The target is the endolytic transglycosylase MltG from an Actinomycetes bacterium, possibly a single domain of it.

Target sequence: MLVIASMVEKEAIAPDERPKIAAVIYNRLHARMPLGIDATIRYALNVPGTQPLHQSQLANPTPYNTRLHAGLPPGPIANPGLASIQAAAHPAHVDYLYFVRKPDKVHHFFTASFAAFQAYASSHGF

Starting nanobody, numbered sequentially: QVQLQESGGGLVQAGGSLRLSCAASGSLFRNNAMGWYRQAPGKQRELVAAIKSSGTASYANSVKGRFTISRDNAANTVYLQMNSLKPEDTAVYYCNVFEQVSINTVRQYWGQGTQVTVSS

Predicted starting complex, target first:
Amino acid sequence: MLVIASMVEKEAIAPDERPKIAAVIYNRLHARMPLGIDATIRYALNVPGTQPLHQSQLANPTPYNTRLHAGLPPGPIANPGLASIQAAAHPAHVDYLYFVRKPDKVHHFFTASFAAFQAYASSHGF
Amino acid sequence: QVQLQESGGGLVQAGGSLRLSCAASGSLFRNNAMGWYRQAPGKQRELVAAIKSSGTASYANSVKGRFTISRDNAANTVYLQMNSLKPEDTAVYYCNVFEQVSINTVRQYWGQGTQVTVSS
């Protein structure tokens, strides 16, 4: 619970999206998909959020690297607020597996379909 | 840095076939989705076919049953077999690597494109 809440805390921008982000995390865990949450790498390597991650950092074999290891990181990566704890306890009832930040840099496009995900990314200059 | 090299384009009569190839450099090929997009003059670039690293393929409705995407991970190459070609398929075809960098961030790499022209 707290590990997931800490990842929701680091990933959420818009307050109303926390339950959907929690749902993606749970759905990826159930599907045995890597989480791919860069914040877990930043935590392990003490890299500020204002700095880009280099390829060597993205490839670092730390157990926190959710790009390389399926499942949860070994522990929480932040002190989650109440809203993130609530979202982790009560995820949205959706089947989403993918999300990407919209051009407004606040909200995300969510989908269960890889094809829809690719189409959205391509049409929005990703 | 990923580099993508398309080949196999050209001029073909309607009803004919072409096979496009795209060789990728770099280690990112094996872990990422590959795809083919096309852009006709004055139109937006559109997804034609995509294939996950697992081999799972998807297609635009306009090409289902006529086009087949495949990948050879040992050769770092993706293919598009195009059968029953129509003049409407005329476009520049682009190879693409679709990298999900993180749970909320994607990056795409594009080739230079190869022209496919289907005459009536």
């Amino acid at each position: 619970m707290l590990v997931i809440a800490s990842m929701v805390e680091k990933e959420a921008i818009a307050p109303d999206e926390r339950p959907k982000i929690a749902a993606v995390i749970y759905n990826r865990l159930h599907a045995r998909m890597p989480l791919g949450i860069d914040a877990t790498i930043r935590y392990a390597l003490n890299v500020p959020g204002t700095q880009p991650l280099h390829q060597s950092q993205l490839a670092n074999p730390t157990p926190y690297n959710t790009r390389l290891h399926a499942g949860l990181p070994p522990g929480p990566i932040a002190n989650p607020g109440l809203a993130s704890i609530q979202a982790a306890a009560h995820p949205a009832h959706v089947d989403y597996l993918y999300f990407v930040r919209k051009p407004d840099k606040v909200h995300h496009f969510f989908t269960a379909s890889f094809a829809a995900f690719q189409a959205y990314a391509s049409s929005h200059g990703f | 840095q990923v580099q993508l090299q398309e080949s196999g384009g050209g001029l073909v009569q309607a009803g004919g076939s072409l096979r496009l190839s795209c060789a990728a450099s770099g280690s990112l090929f094996r872990n990422n989705a590959m795809g083919w997009y096309r852009q006709a003059p004055g139109k937006q670039r559109e997804l034609v076919a995509a294939i996950k690293s697992s081999g799972t393929a998807s297609y635009a409705n306009s090409v289902k049953g006529r086009f087949t995407i495949s990948r050879d991970n040992a050769a770092n190459t993706v293919y598009l077999q195009m059968n029953s070609l129509k003049p409407e398929d005329t476009a520049v075809y682009y190879c693409n690597v679709f990298e999900q960098v993180s749970i909320n961030t994607v990056r795409q790499y594009w080739g230079q494109g190869t022209q496919v022209t289907v005459s009536s």

All structures and binding effects here are computed, not measured.

I only have budget for mutants that improve binding. Does Q100W/I103V qualify? The binder's Gln100 and Ile103 lie in CDR3 and have no known partners, since the starting design cannot be placed reliably on the target.

Prediction: It doesn't; binding goes down. Adding a bulky aromatic and shortening a hydrophobic side chain leaves the placement uncertain, so no contacts explain the drop.

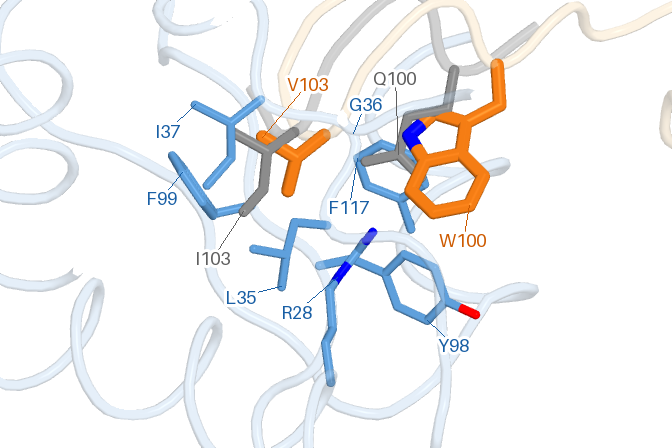
Q100W/I103V near target Arg28, Ile37 and Phe99, with old side chains gray, new ones orange and target residues blue. Each close-up shows one of several predicted models, with close polar atoms joined by dashes; the discussion ignores those that don't recur across predictions.

Is F98Y/E99N an upgrade over the incumbent, the best design so far? The binder's Phe98 and Glu99, also in CDR3, likewise have no established contacts.

Prediction: No, it's a downgrade. The mutant gains a hydroxyl, loses a negative charge and still finds no convincing position. Either replacement could be responsible.

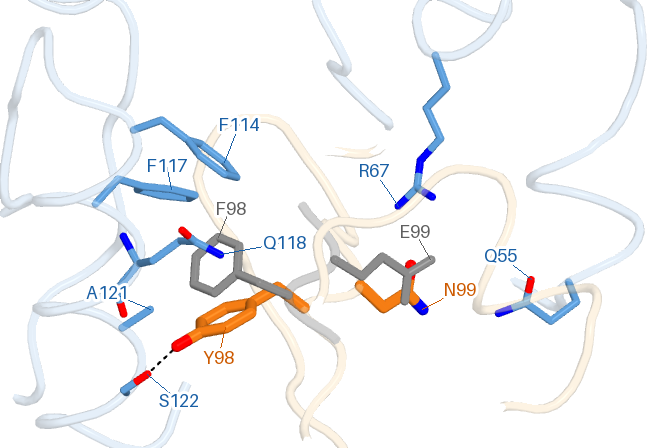
F98Y/E99N with target Arg67, Phe114 and Phe117.

What does A33S/V106P do to binding? The binder's Ala33 is in CDR1 and Val106 in CDR3, neither with an identifiable partner.

Prediction: It enhances binding, and the mutant becomes the incumbent. A credible complex emerges, with Ser33 against target Phe114 and Pro106 among target Val100, Phe117, Ala121 and Phe126. Proline may stiffen the loop while filling this hydrophobic patch, though the pair alone cannot show which replacement matters.

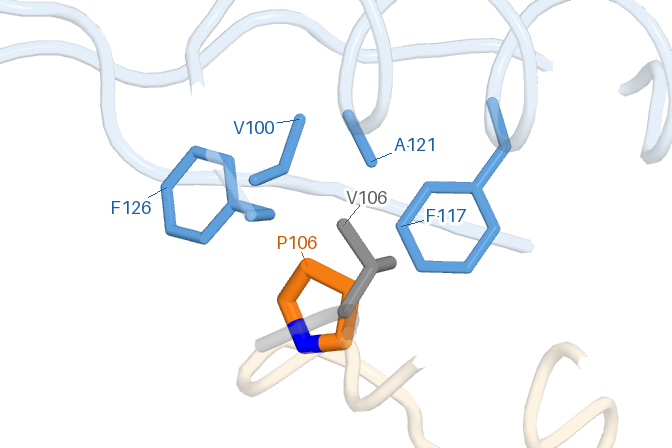
V106P with target Val100, Phe117, Ala121 and Phe126.

Is F98I/Y109F harmful or helpful? In CDR3, the binder's Phe98 rests on Phe114, Phe117, Gln118 and Ala121 of a target helix, while Tyr109 grazes target Gln55.

Prediction: Harmful, apparently, and the binder's placement becomes uncertain. Isoleucine probably covers the helix less well than a flat ring, but losing the tyrosine hydroxyl may also count.

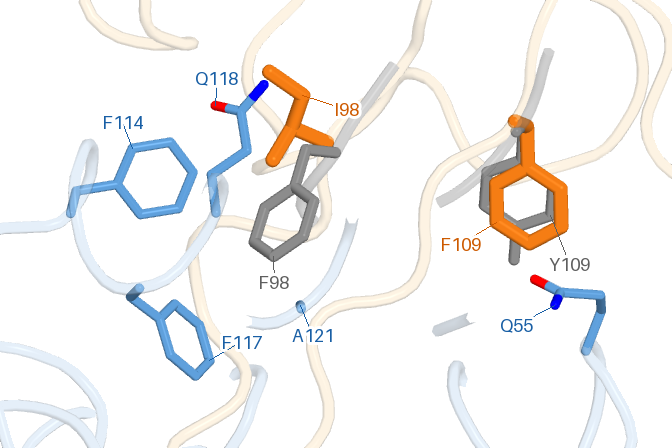
F98I/Y109F with target Gln55, Phe114 and Phe117.

Does E99Y weaken the interaction? The binder's Glu99 forms a salt bridge with Arg67 in a target loop.

Prediction: Yes, it weakens the interaction, leaving no dependable binding mode. Tyrosine can stack against arginine but cannot balance its charge, which is the likely shortcoming.

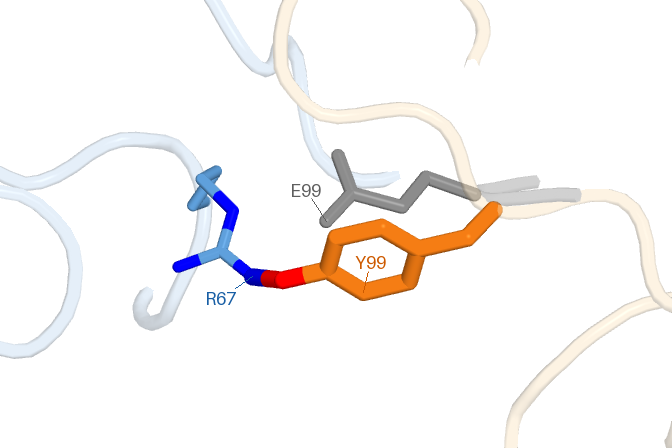
E99Y with target Arg67.

On that same budget, does F98D qualify? It replaces only the binder ring lying against target Phe114, Phe117, Gln118 and Ala121.

Prediction: It doesn't; binding goes down, and the complex is no longer well defined. Aspartate is short and costly to strip of water, presumably a poor match for this largely nonpolar surface.

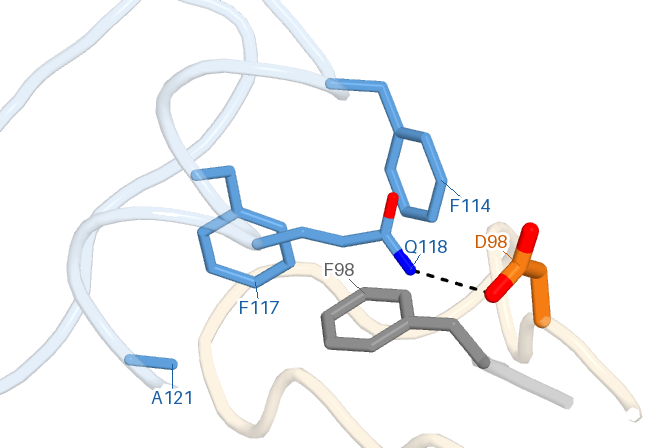
F98D with target Phe114, Phe117, Gln118 and Ala121.

Is I103L an upgrade over the incumbent? The binder's Ile103 nestles among target Val24, Arg28, Gly36, Ile37 and Phe99, and its backbone hydrogen-bonds to those of Gly36 and Phe99.

Prediction: No, it's a downgrade, with no trustworthy placement. Leucine is just as large and similarly hydrophobic, so shape probably matters. Isoleucine branches next to the backbone, which may suit both the pocket and the extended conformation those hydrogen bonds need.

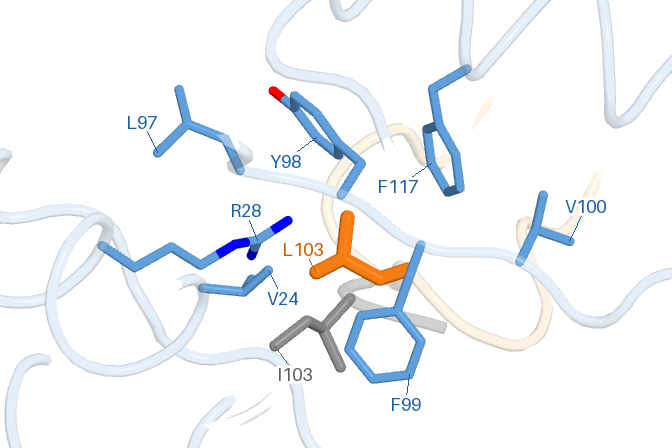
I103L laid onto the earlier design's pose, with target Val24, Arg28 and Phe99.

How does I103E/P106V affect binding? The binder's Ile103 occupies the target pocket around Val24, Ile37 and Phe99, and Pro106 meets target Val100, Phe117, Ala121 and Phe126.

Prediction: It impairs binding, and the mutant cannot be positioned reliably. A charge in a mostly hydrophobic pocket and a more flexible loop are both plausible causes.

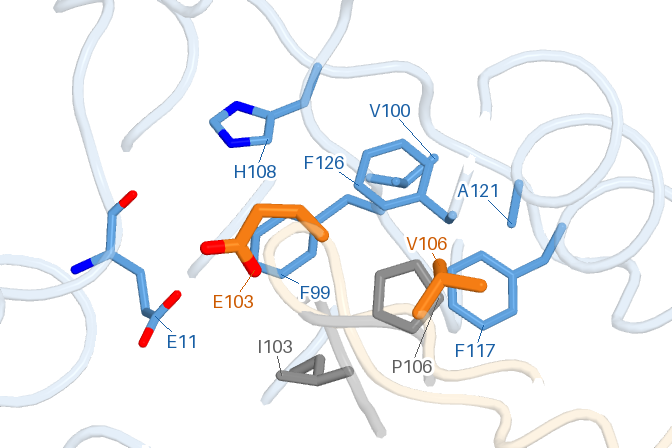
I103E/P106V laid onto the earlier design's pose, with target Phe99, Val100 and Phe117.

Is E99A harmful or helpful? It trims the binder glutamate paired with target Arg67 to a methyl group.

Prediction: Harmful, apparently, with no clear binding mode. Since small alanine and large tyrosine both fare worse, the missing charge is a likelier cause than crowding.

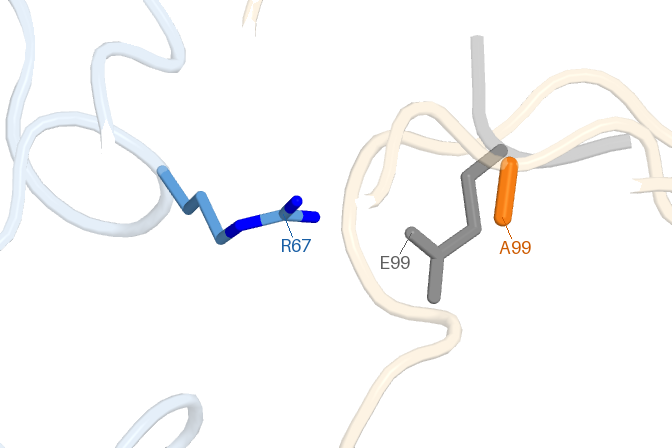
E99A with target Arg67.

Does S54D weaken the interaction? The binder's Ser54 sits in CDR2 and has no lasting contact with the target.

Prediction: No, the interaction tightens, and this mutant takes over as incumbent. Asp54 has no regular partner either, and the binder's Gln108 stops packing against target Phe126, so contacts do not explain the gain. Longer-range electrostatics or a change in the loop might.

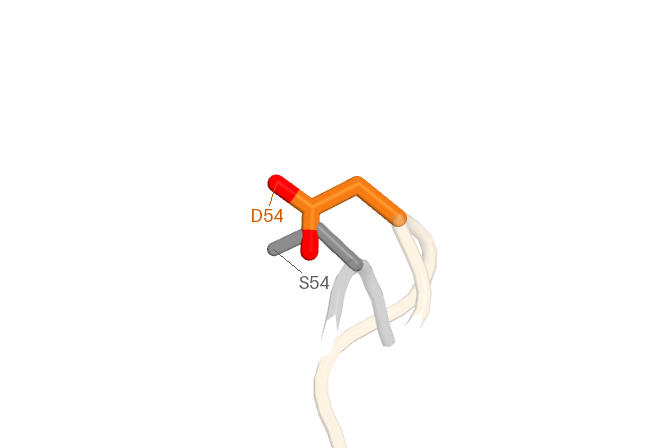
S54D, with no target residue close enough to be drawn.

If I pay only for better binding, does P106V qualify? It restores the binder's original valine where proline touches target Val100, Phe117, Ala121 and Phe126.

Prediction: It doesn't; binding goes down, and the placement turns uncertain. This isolates the proline's contribution. Valine is hydrophobic too, so the ring's shape or its restraint on the backbone probably makes the difference.

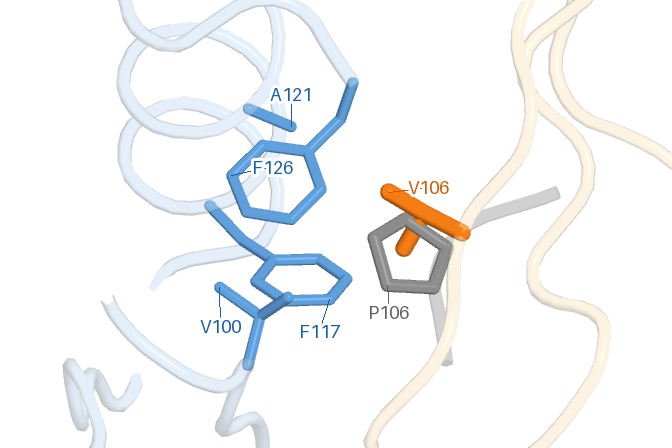
P106V with target Val100, Phe117, Ala121 and Phe126.

Is N32R/F98L an upgrade over the incumbent? The binder's Asn32, in CDR1, just brushes target Arg67, while Phe98 covers the target helix from Phe114 to Ala121.

Prediction: No, it's a steep downgrade, with no credible complex. Arg32 could repel target Arg67, and leucine lacks the aromatic face of Phe98. Their shares of the loss cannot be separated.

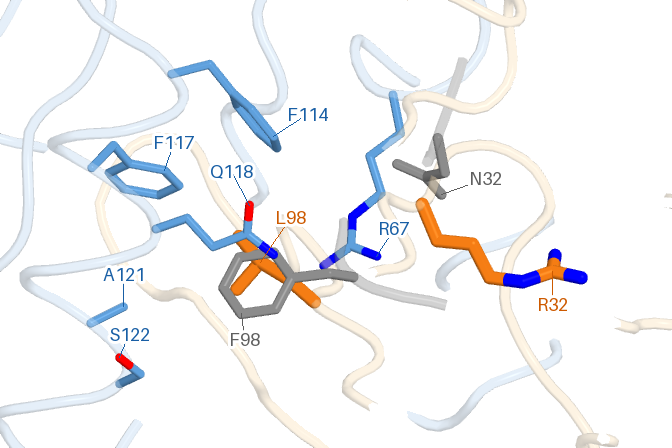
N32R/F98L with target Arg67, Phe114 and Phe117.

What does Q100E do to binding? The binder's Gln100 leans on target Phe114.

Prediction: It enhances binding greatly, giving a new incumbent. Glu100 keeps almost the same shape and still leans on Phe114, with no new salt bridge. The added negative charge may help indirectly, but the contacts do not account for so large a gain.

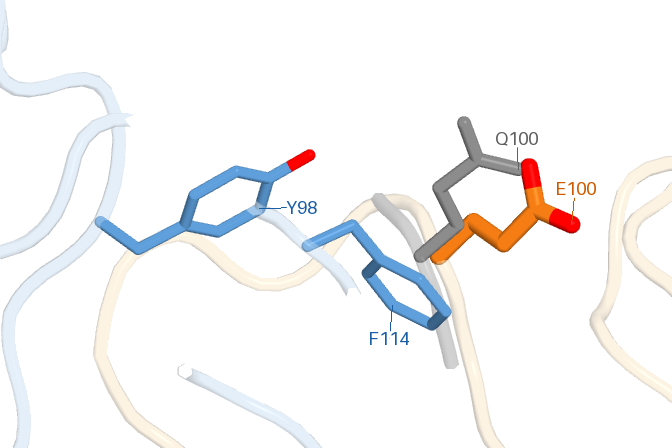
Q100E with target Tyr98 and Phe114.

Is N104L/T105E harmful or helpful? In CDR3, the binder's Asn104 hydrogen-bonds to target Glu11 and touches target Phe99, while Thr105 sits against target Asp38.

Prediction: Very harmful, apparently. Leu104 contacts target Phe99, Val100 and His108, and Glu105 forms a salt bridge with target Arg101, yet these additions do not compensate. Losing the bond to Glu11, or bringing an acid near Asp38, may cost more.

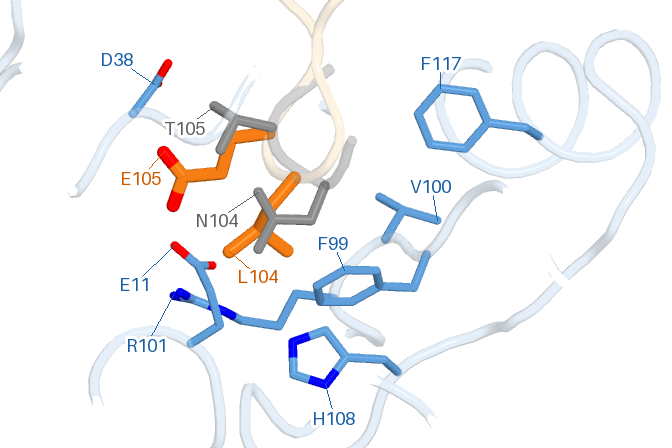
N104L/T105E with target Glu11, Asp38, Phe99 and Arg101.

Does N104S weaken the interaction? It shortens the binder side chain that meets target Glu11 and Phe99.

Prediction: No, the interaction is essentially unaffected, and the incumbent keeps Asn104. Serine preserves both the hydrogen bond to Glu11 and the contact with Phe99, suggesting that either small polar donor serves.

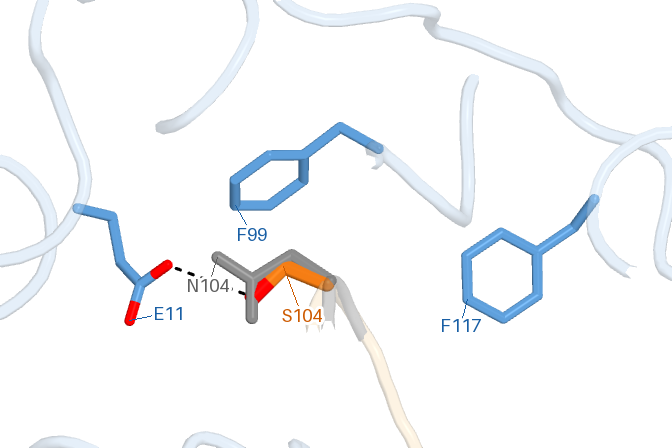
N104S with target Glu11, Phe99 and Phe117.

With my budget limited to improvements, does S33A qualify? It restores the binder's original alanine where Ser33 touches target Phe114.

Prediction: It doesn't; binding is about flat, so Ser33 stays. Alanine touches Phe114 too, making the hydroxyl look dispensable. Together with the valine reversion, this points to Pro106 as the source of the earlier paired gain.

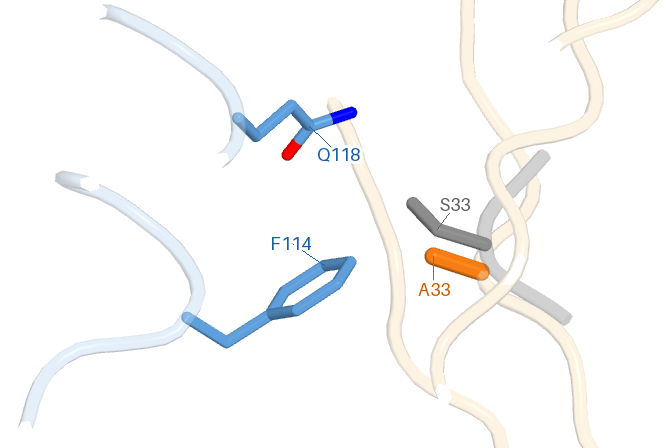
S33A with target Phe114 and Gln118.

The best design overall carries A33S/S54D/Q100E/V106P. It is predicted to bind far better than the start, with moderate confidence in the modelled interface.

Final sequence: QVQLQESGGGLVQAGGSLRLSCAASGSLFRNNSMGWYRQAPGKQRELVAAIKSDGTASYANSVKGRFTISRDNAANTVYLQMNSLKPEDTAVYYCNVFEEVSINTPRQYWGQGTQVTVSS

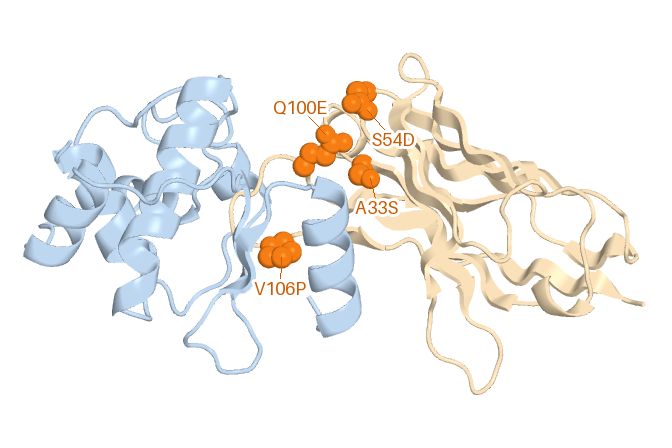
The whole final complex, target pale blue and binder pale orange, with side chains that differ from the start as orange spheres.

What does this target want from a binder?

The predictions favor an interface carried by CDR3. Keep binder Phe98 on the target's Phe114 helix, an acid at 99 facing target Arg67, Ile103 in the pocket beside target Ile37 and Phe99, and Pro106 against target Phe117 and Phe126. Position 104 accepts asparagine or serine as a donor to target Glu11, and position 33 accepts serine or alanine. Glu100 and Asp54 are also favored, though their contacts do not say why.

Supporting contacts, never varied alone, include binder Arg107 pairing with target Asp38, the backbone of binder Val101 and Ser102 bonding to target Arg28, and hydrogen bonds from binder Tyr37, Gln108 and Tyr109 to target Ser122, the Phe126 backbone and Gln55, respectively.

The predictions argue against losing the ring at 98, neutralizing 99, reshaping 103 or reverting 106 to valine. Arginine at 32 and the Leu104/Glu105 pair also call for caution, though each appears only in a double mutant.